# Binder Chemistry on a Mixed Apolar and Charged Face of a Calcium-Binding Repeat Protein

## The site and the starting interface

The target is a hemolysin-type calcium-binding repeat-containing protein from Streptosporangiales, and the chain used here may be one domain of it. The site poses a mixed chemical problem. Exposed apolar side chains (V102, L119, F121, L157) sit on strands, but they are surrounded by small polar residues such as T51 and S139, by glycine-containing loops, and by charges of both signs: D124 and E184 on one hand, R45 and R135 on the other. A binder has to cover the greasy patches without stranding polar groups or setting like charges against each other.

Both the structures and the outcomes below are computed, with binding judged from a model's interface score; nothing here has been measured.

Target sequence: MRNRIGAVRAMGLRALVVGAAAAGPLFAVAGPAHAAGTVDNSGGRLVISSTTTNNAVTVSVSGTNLVVVDTLTTLSAGGSCTQVDAHTVRCPSAGVADMSAVLGPGSDVFTNNTVLPSLVFLGDGADFFQGGSARDQVSGGGGNDRMSGNGGDDTLLGGAGTTDRASGGSGADACTAEIEDTCES

Starting binder, a 63-residue minibinder: VSDSEKMKKHIEKELKRLKKELKKLQKKNKGKKPSKKTKKKIDLIKRMMKMLEEVAKRYSKQA

In silico complex, binder last:
């Protein structure tokens, strides 16, 4: 990202058209793709974040890979992940123990279609979360959110808003929302 | 204002809200052993705050 550049120490971003190093006709190196979302599997966790307003993210399994799709915005692959197309990233599943996601403002949809535990922040806006068989830990953030844990022992926090809904599903679930169903008492 | 800066502000707003919620849960259970349900919520809030702090750092490092 951006504009301030570098900081951390690496403040020299400017870089001026830094890539002006002498290379062939294509010596201008495009900066990192600042896709709205990123997917990275470094450190044994699948990490998803997005700065855009609307996301529709699904995480699923294909063979020995985790497949992350966002049908509403672009994703950029990091770590050992491979860019399949603008909206799809494939990551080796070996060594991945869980996932985390941070979504920005806007109306977002997140679906965990794996057996991996998740830690998900949905952001501001009217959001939708659907878990699978995994233990899911979700905060709706602001706005009116709808969360279904489905299977596994889930923890679902509606957050700010006046009409959050949380359905724990099967398992021992803990919920906080204005409308709760199948949550542990 | 850059997308990174907007996201950092969004995260900071949520961190403030989570801190308030954590204090509320701790005050509600003052002098009691927290229930299993309350302990799960506290654990989630603490893990969420840690994750959000880490993500905010990543947006700062992209300079």
């Amino acid at each position: 990202m951006r504009n301030r550049i570098g900081a951390v120490r690496a403040m020299g971003l400017r870089a001026l058209v830094v890539g002006a190093a002498a290379a062939g006709p294509l010596f201008a190196v495009a900066g990192p793709a600042h896709a709205a979302g990123t997917v990275d599997n470094s450190g044994g966790r699948l990490v998803i974040s997005s700065t855009t307003t609307n996301n529709a993210v699904t995480v699923s399994v294909s063979g020995t890979n985790l497949v992350v799709v966002d049908t509403l915005t672009t994703l950029s692959a990091g770590g050992s992940c491979t860019q399949v197309d603008a909206h799809t990233v494939r990551c080796p599943s070996a060594g991945v123990a869980d996932m985390s996601a941070v979504l920005g403002p806007g109306s977002d949809v997140f679906t965990n279609n794996t057996v991996l535990p998740s830690l998900v922040f949905l952001g501001d806006g009217a959001d939708f979360f659907q878990g699978g068989s995994a233990r899911d830990q979700v905060s709706g953030g602001g706005g009116n959110d709808r969360m279904s844990g489905n299977g596994g022992d889930d923890t679902l926090l509606g957050g700010a808003g006046t009409t959050d809904r949380a359905s724990g599903g099967s398992g021992a679930d803990a919920c906080t929302a204005e409308i709760e169903d199948t949550c542990e008492s | 204002v850059s997308d990174s800066e907007k996201m950092k502000k969004h995260i900071e707003k949520e961190l403030k809200r989570l801190k308030k919620e954590l204090k509320k849960l701790q005050k509600k259970n003052k002098g009691k052993k927290p229930s299993k349900k309350t302990k799960k919520k506290i654990d989630l809030i603490k893990r969420m705050m840690k994750m959000l702090e880490e993500v905010a750092k990543r947006y700062s490092k992209q300079a």

Two binder helices make the starting interface. On helix 1, M7 touches target residues T51 and G104, H10 sits among G104, P105, G123 and D124, K13 forms a salt bridge with D124, and E14 lies against F121. On helix 2, L44, I45, M48, M51, L52 and V55 cover the apolar strands, while K37, K40 and K41 reach the region around A174 and E184. R47 bonds to Q137 but lies close to R45 and R135, which carry the same charge.

## The T51 edge and the acidic end near E184

The first candidate combines M7L, K36G, K40E and A63M. In the template, M7 touches T51 and G104, and K36 only grazes E184. K40 hydrogen-bonds to the backbone of A172, rests on A174 and forms a salt bridge with E184. A63 touches nothing. Predicted binding strength for this variant seems level with the template, which stays unchanged. L7 keeps T51 but loses G104, G36 and M63 make no steady contact, and E40 now pairs with R135. Exchanging one salt bridge for another may help explain the balance, though the four replacements cannot be separated.

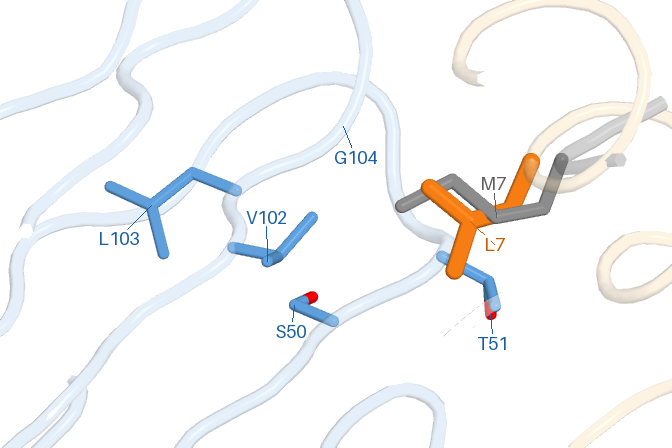
Close-up of M7L, with the old side chain in gray, the new one in orange and target residues S50, T51, V102, L103 and G104 in blue. Throughout, dashed lines are the polar contacts of just the one model drawn; the description keeps to bonds found in a majority of the models.

The next candidate carries S4T, H10M, K36R and K40M. S4 has no steady target contact, H10 lies among G104, P105, G123 and D124, and K36 and K40 have the contacts just described. The predicted verdict for this set is stabilizing for binding, so all four replacements enter the template. M10 keeps every contact of H10 and adds F121. R36 hydrogen-bonds to the backbone of A172, and M40 lies against D153, D173 and A174. T4 still touches nothing steadily. The added apolar contact between M10 and F121 is a plausible contributor, but no single replacement can take the credit.

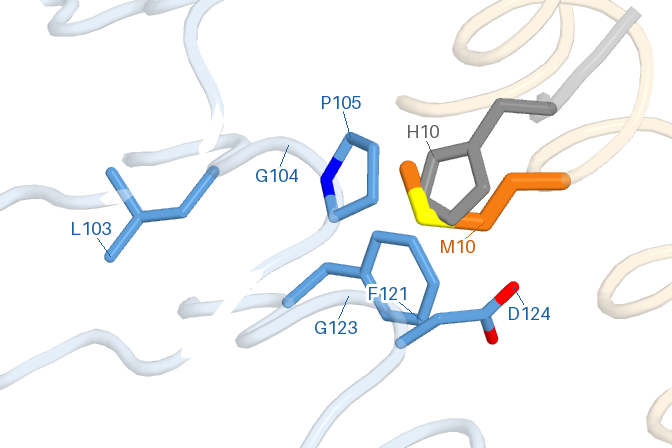
Close-up of H10M, with target residues L103, G104, P105, F121, G123 and D124.

M7S is tried alone. In the current template, M7 touches V102 and G104. The variant behaves, in the model, as an improved binder, and S7 is carried forward. The S7 side chain hydrogen-bonds to the backbone of T51 and rests against that residue, while binder residues I11 and V55 both gain contact with V102. A small polar side chain probably suits the polar T51 edge better than a long apolar one, and here the effect belongs to one replacement.

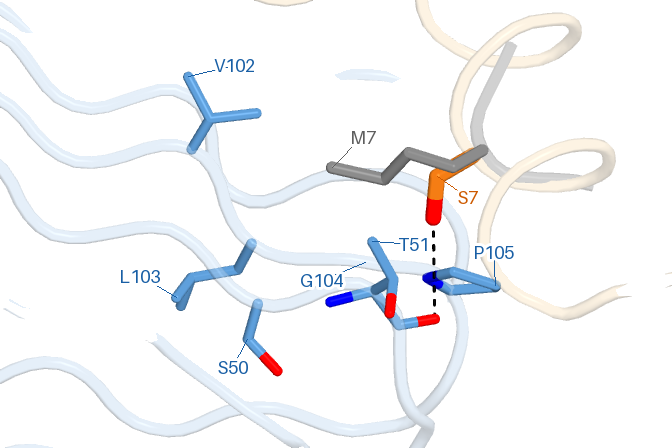
Close-up of M7S, with target residues S50, T51, V102, L103, G104 and P105.

## The P105 and F121 loops and the central strands

Another candidate joins M10F, K37L, K41E and L52I. M10 touches G104, P105, F121, G123 and D124. K37 rests on A174, E184 and S185 and bonds to the backbone of C183 and E184. K41 touches L157 and A174, with hydrogen bonds to T176 and the backbone of C175, and L52 covers V102 and F121. Together these replacements probably impair binding, and by a large predicted margin; the template stands. F10 retains all five contacts of M10, but L37 and E41 barely reach the target, and I52 loses V102. Removing two positive charges near acidic E184, and adding a negative one, is a likely part of the cost.

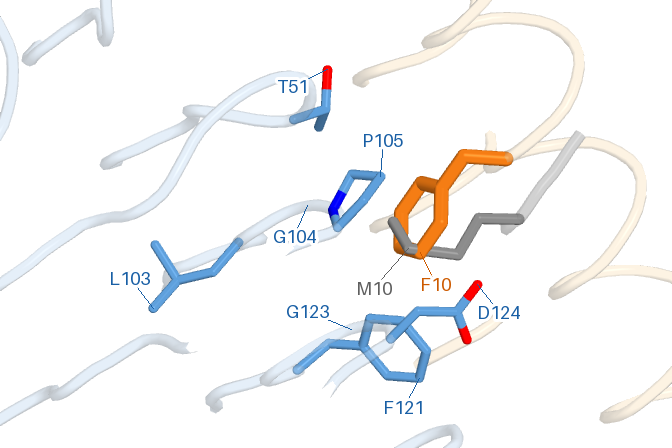
Close-up of M10F, with target residues T51, L103, G104, P105, F121, G123 and D124.

M51F is a single replacement on helix 2, where M51 rests against V102 and L119. The predicted interaction between the target and this variant is essentially unaffected, and M51 stays in the template. F51 keeps both contacts and adds V47, S100 and A101, while the neighboring binder residue R47 loses its hydrogen bond to Q137. The broader aromatic contact may be offset by that polar loss.

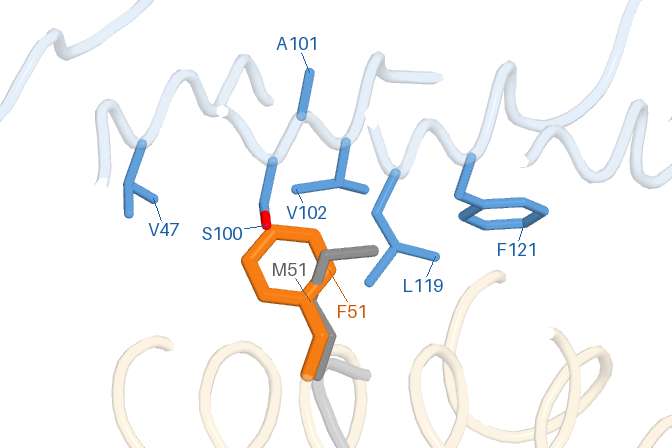
Close-up of M51F, with target residues V47, S100, A101, V102, L119 and F121.

R47N addresses the same stretch. R47 touches L119 and hydrogen-bonds to Q137, with the like charge of R45 close by. Predicted binding strength seems level with the template, so R47 is kept. N47 preserves both the L119 contact and the Q137 bond without the positive charge. Any relief from repulsion may be balanced by changes elsewhere, since K37 loses its contacts with E184 and S185.

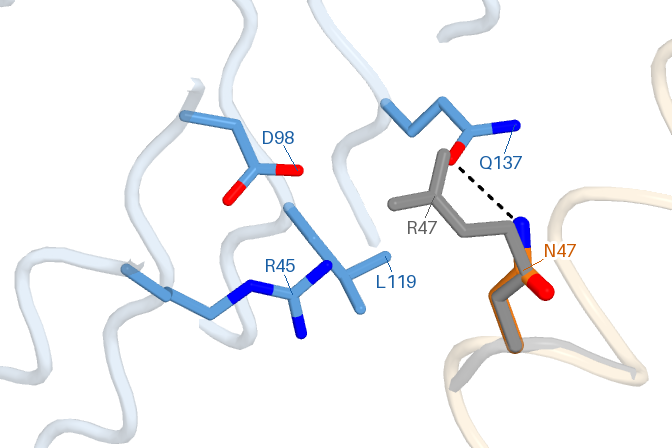
Close-up of R47N, with target residues R45, D98, L119 and Q137.

## The start of the chain and the helix 1 face

V1D changes a loop residue that makes no steady target contact. Its predicted verdict is neutral for binding, and V1 remains. D1 touches nothing either. K37, far along the chain, loses its contact with S185 and its bond to the backbone of E184, yet the score hardly moves. The simplest inference is that this end of the binder lies outside the interface.

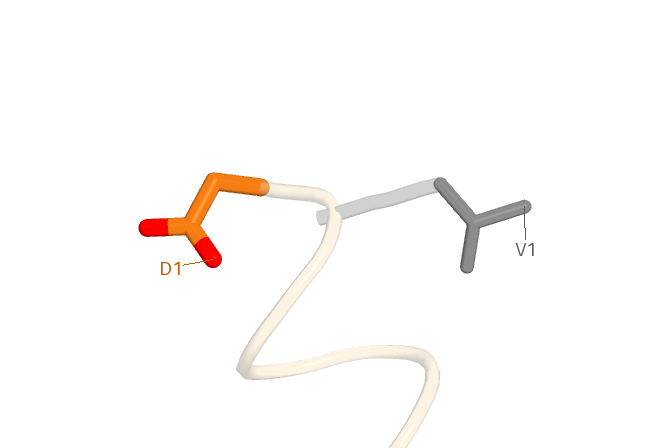
Close-up of V1D, with the old binder laid onto the new predicted complex and no target residue close enough to be drawn.

The candidate with S7M, M10H, R36K and M40K puts the starting residues back at four positions. In the template, S7 bonds to the backbone of T51, M10 spans G104 to D124, R36 bonds to the backbone of A172, and M40 rests on D153, D173 and A174. The variant behaves as a badly compromised binder in the predictions, and the template is retained. M7 touches T51, V102 and G104, and H10 bonds to D124 but loses G104 and G123. K36 has no steady contact, while K40 regains A174 and the backbone of A172. Less apolar cover at position 10 probably contributes, but the four effects remain entangled.

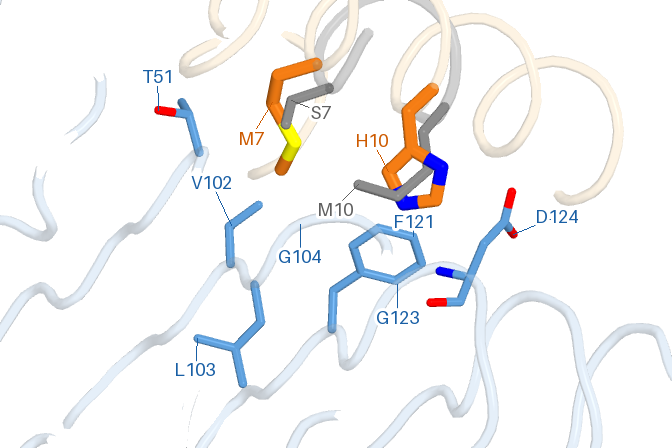
Close-up of M10H and S7M, with target residues T51, V102, L103, G104, F121, G123 and D124.

D3N, S7T, I11V and E14Q all fall on helix 1. D3 and S7 both touch T51, I11 touches V102, and E14 lies against F121 and hydrogen-bonds to S139. This set probably impairs binding, with a large predicted loss, and none of it is kept. N3 moves to T52, and T7 bonds to T51 but no longer to its backbone. V11 makes no steady contact, and Q14 keeps F121 but bonds to D124 instead of S139. Unchanged M10 also loses G104, F121 and G123. Valine is smaller than isoleucine, which may explain the lost V102 contact; the share of each replacement is unknown.

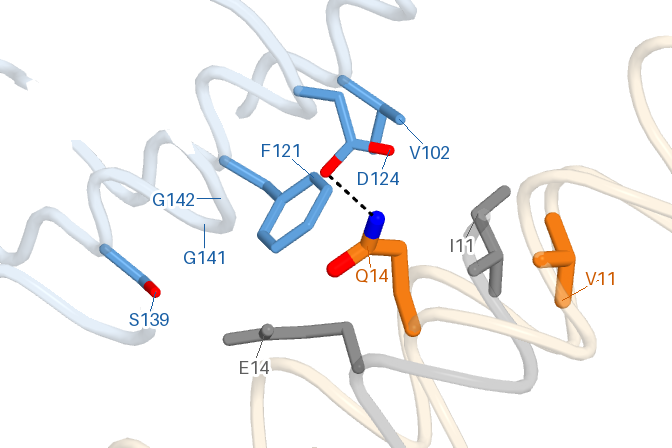
Close-up of E14Q and I11V, with target residues V102, F121, D124, S139, G141 and G142.

The following candidate combines D3V, M10L, M40I and Y59I. D3 and Y59 both rest on T51, M10 covers the G104 to D124 loops and F121, and M40 touches D153, D173 and A174. The predicted interaction with the target suffers severely, and the template does not change. The whole binder shifts in the model. V3 now meets G37, T38 and S49, L10 keeps only P105 from the old set while adding T51, I40 touches S185 alone, and I59 makes only marginal contacts. Replacing aromatic Y59 with a smaller aliphatic residue may weaken that end, but the shift prevents a clean assignment.

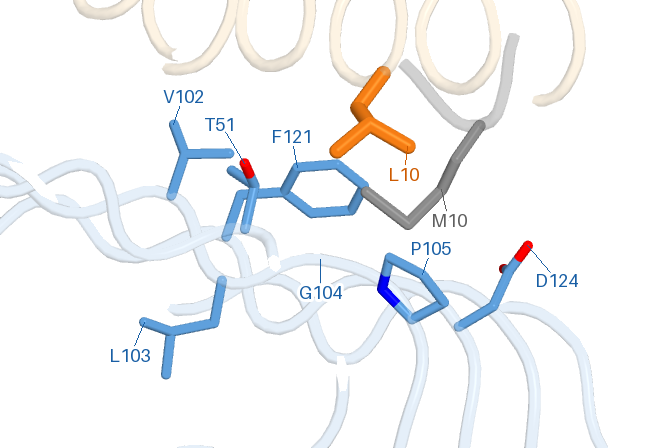
Close-up of M10L, with target residues T51, V102, L103, G104, P105, F121 and D124.

## The L157 and T176 face, with the V102 and P105 contacts

S2T alters another loop residue without a steady target contact. Predicted binding strength seems level with the template, and S2 is kept. T2 makes no contact either, in keeping with a position outside the interface.

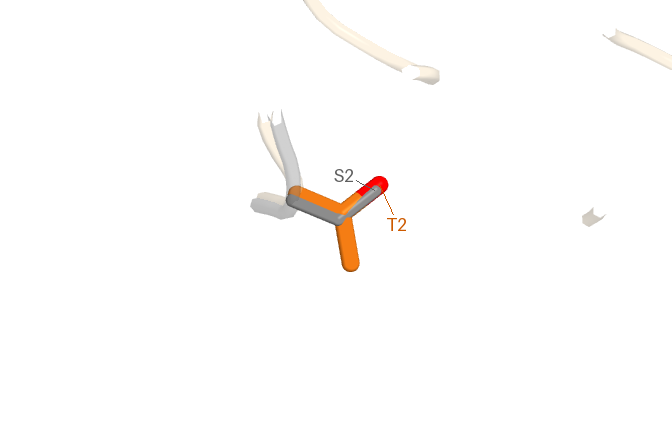
Close-up of S2T, with no target residue close enough to be drawn.

I11H, R36K, K41R and Y59F are tested together. I11 touches V102, R36 rests on A172 and bonds to its backbone, K41 holds L157, A174, C175 and T176, and Y59 lies against T51. The predicted verdict is strongly destabilizing for binding, so the template stays. H11 touches V102 and F121, and F59 keeps T51. K36 has no steady contact, however, and R41 retains only L157. Lost polar contacts at the end of helix 2 are a reasonable suspect, without proof that they dominate.

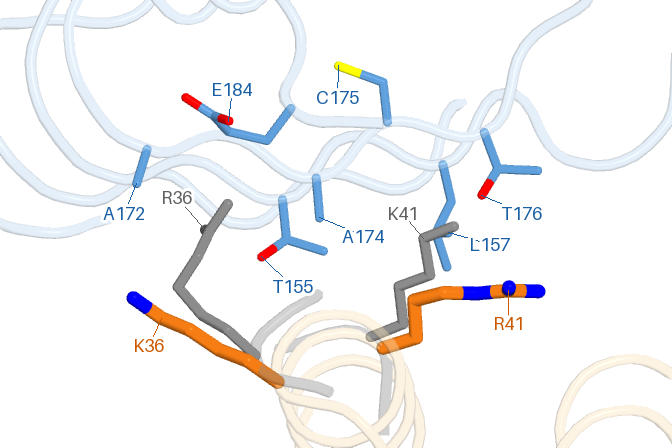
Close-up of K41R and R36K, with target residues T155, L157, A172, A174, C175, T176 and E184.

Another four-part candidate carries D3H, M10Y, E14H and R47Y. D3 touches T51, M10 covers F121 and the nearby loops, E14 meets F121 and S139, and R47 meets L119 and Q137 near R45. The variant behaves as a much poorer binder in the model, and nothing is carried forward. Y10 gains hydrogen bonds to the backbone of L103, G104 and D124, but loses F121 and G123. H14 keeps F121 and bonds to D124, Y47 still touches L119 and Q137, and H3 barely reaches T52. The new polar contacts evidently do not compensate for the whole set of changes, and the contacts do not show which one costs most.

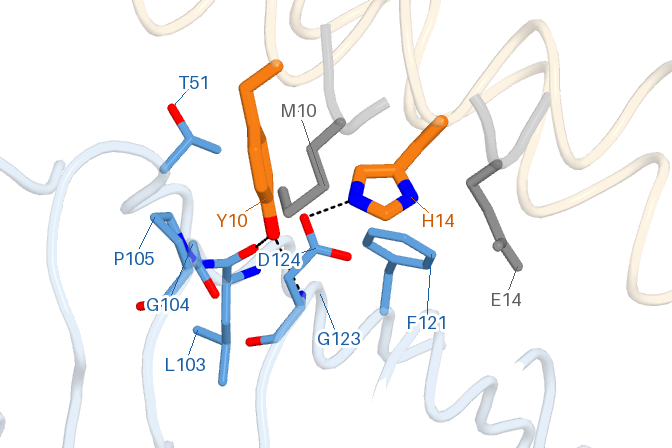
Close-up of M10Y and E14H, with target residues T51, L103, G104, P105, F121, G123 and D124.

T4V, M10I, K41E and V55R come next. T4 barely meets T51, M10 and K41 hold the contacts already described, and V55 rests on V102. This combination probably impairs binding, again by a large predicted margin, and the template is unchanged. The binder shifts once more. V4 has no steady contact, I10 reaches only P105, and E41 barely touches L157 and T176. R55 keeps V102 and bonds to S49, S100 and the backbone of I48. Isoleucine's shorter reach than methionine's may account for the contacts lost at position 10, though not necessarily for the whole result.

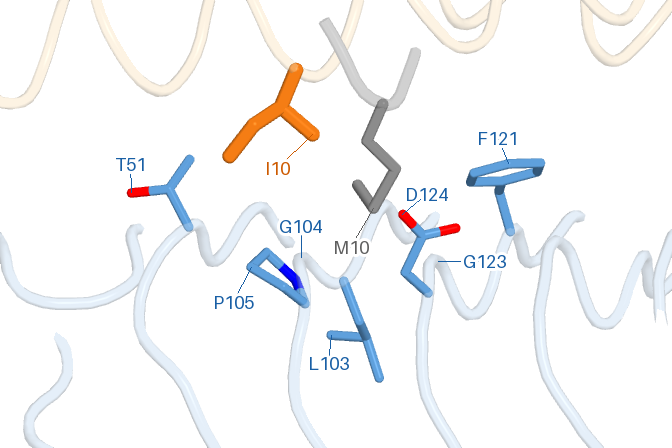
Close-up of M10I, with target residues T51, L103, G104, P105, F121, G123 and D124.

K41I isolates one of these positions. K41 touches L157 and A174, and hydrogen-bonds to T176 and the backbone of C175. The predicted interaction is essentially unaffected, and K41 stays. I41 keeps L157 and rests against T176, but forms no hydrogen bond. Apolar contact probably makes up for the lost polar ones.

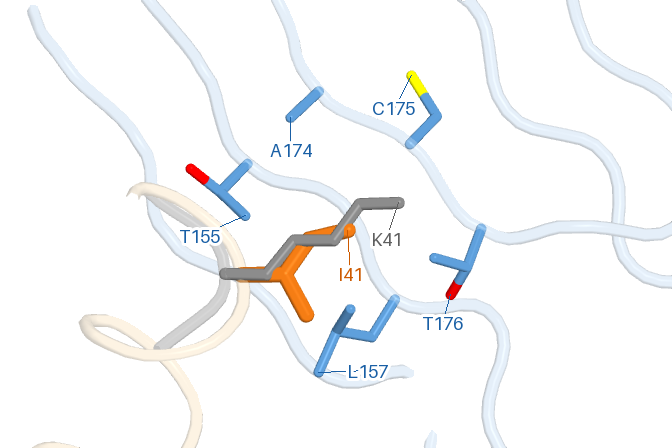
Close-up of K41I, with target residues T155, L157, A174, C175 and T176.

## What this target wants from a binder

The best design is the template carrying S4T, M7S, H10M, K36R and K40M, and its predicted binding is far better than that of the starting design.

Final binder sequence: VSDTEKSKKMIEKELKRLKKELKKLQKKNKGKKPSRKTKMKIDLIKRMMKMLEEVAKRYSKQA

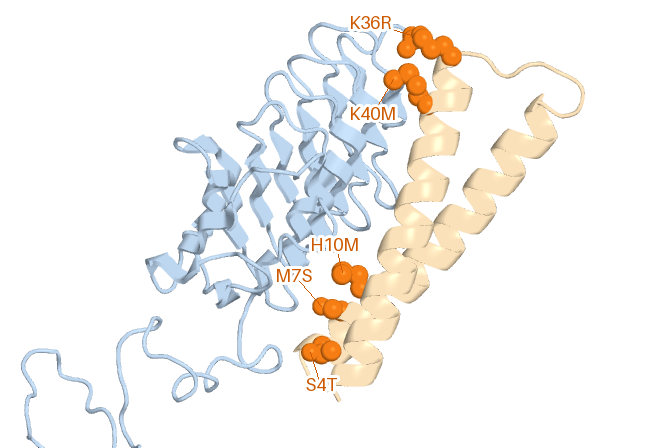
The whole final complex, with the target in pale blue, the binder in pale orange and the side chains that differ from the start as orange spheres.

The predictions favor a binder whose helix 1 meets T51 with a small polar side chain. Serine at position 7 has the clearest support, because M7S was tested alone. Position 10 favors methionine, which spans P105, F121 and the glycine loops; histidine, phenylalanine, tyrosine, leucine and isoleucine all appear in much weaker sets, but always with other changes. I11 against V102 and E14 against F121 and S139 also look worth keeping, with the same caution.

On helix 2, the predictions favor apolar side chains at 44, 45, 48, 51, 52 and 55 over the V102, L119, F121 and L157 surface. Position 51 accepts methionine or phenylalanine. Position 47 accepts arginine or asparagine, so its positive charge near R45 seems dispensable. Position 41 accepts lysine or isoleucine, whereas glutamate there occurs only in two much weaker sets. R36 and M40 belong to an improved set, and K37 supplies positive charge near E184, but none of these three has been isolated.

What to avoid, on this evidence, is trading M10's broad apolar contact for new hydrogen bonds, or placing an acid at position 41. Positions 1 and 2 appear free to vary, at least for the single changes tried, and offer little leverage on predicted binding.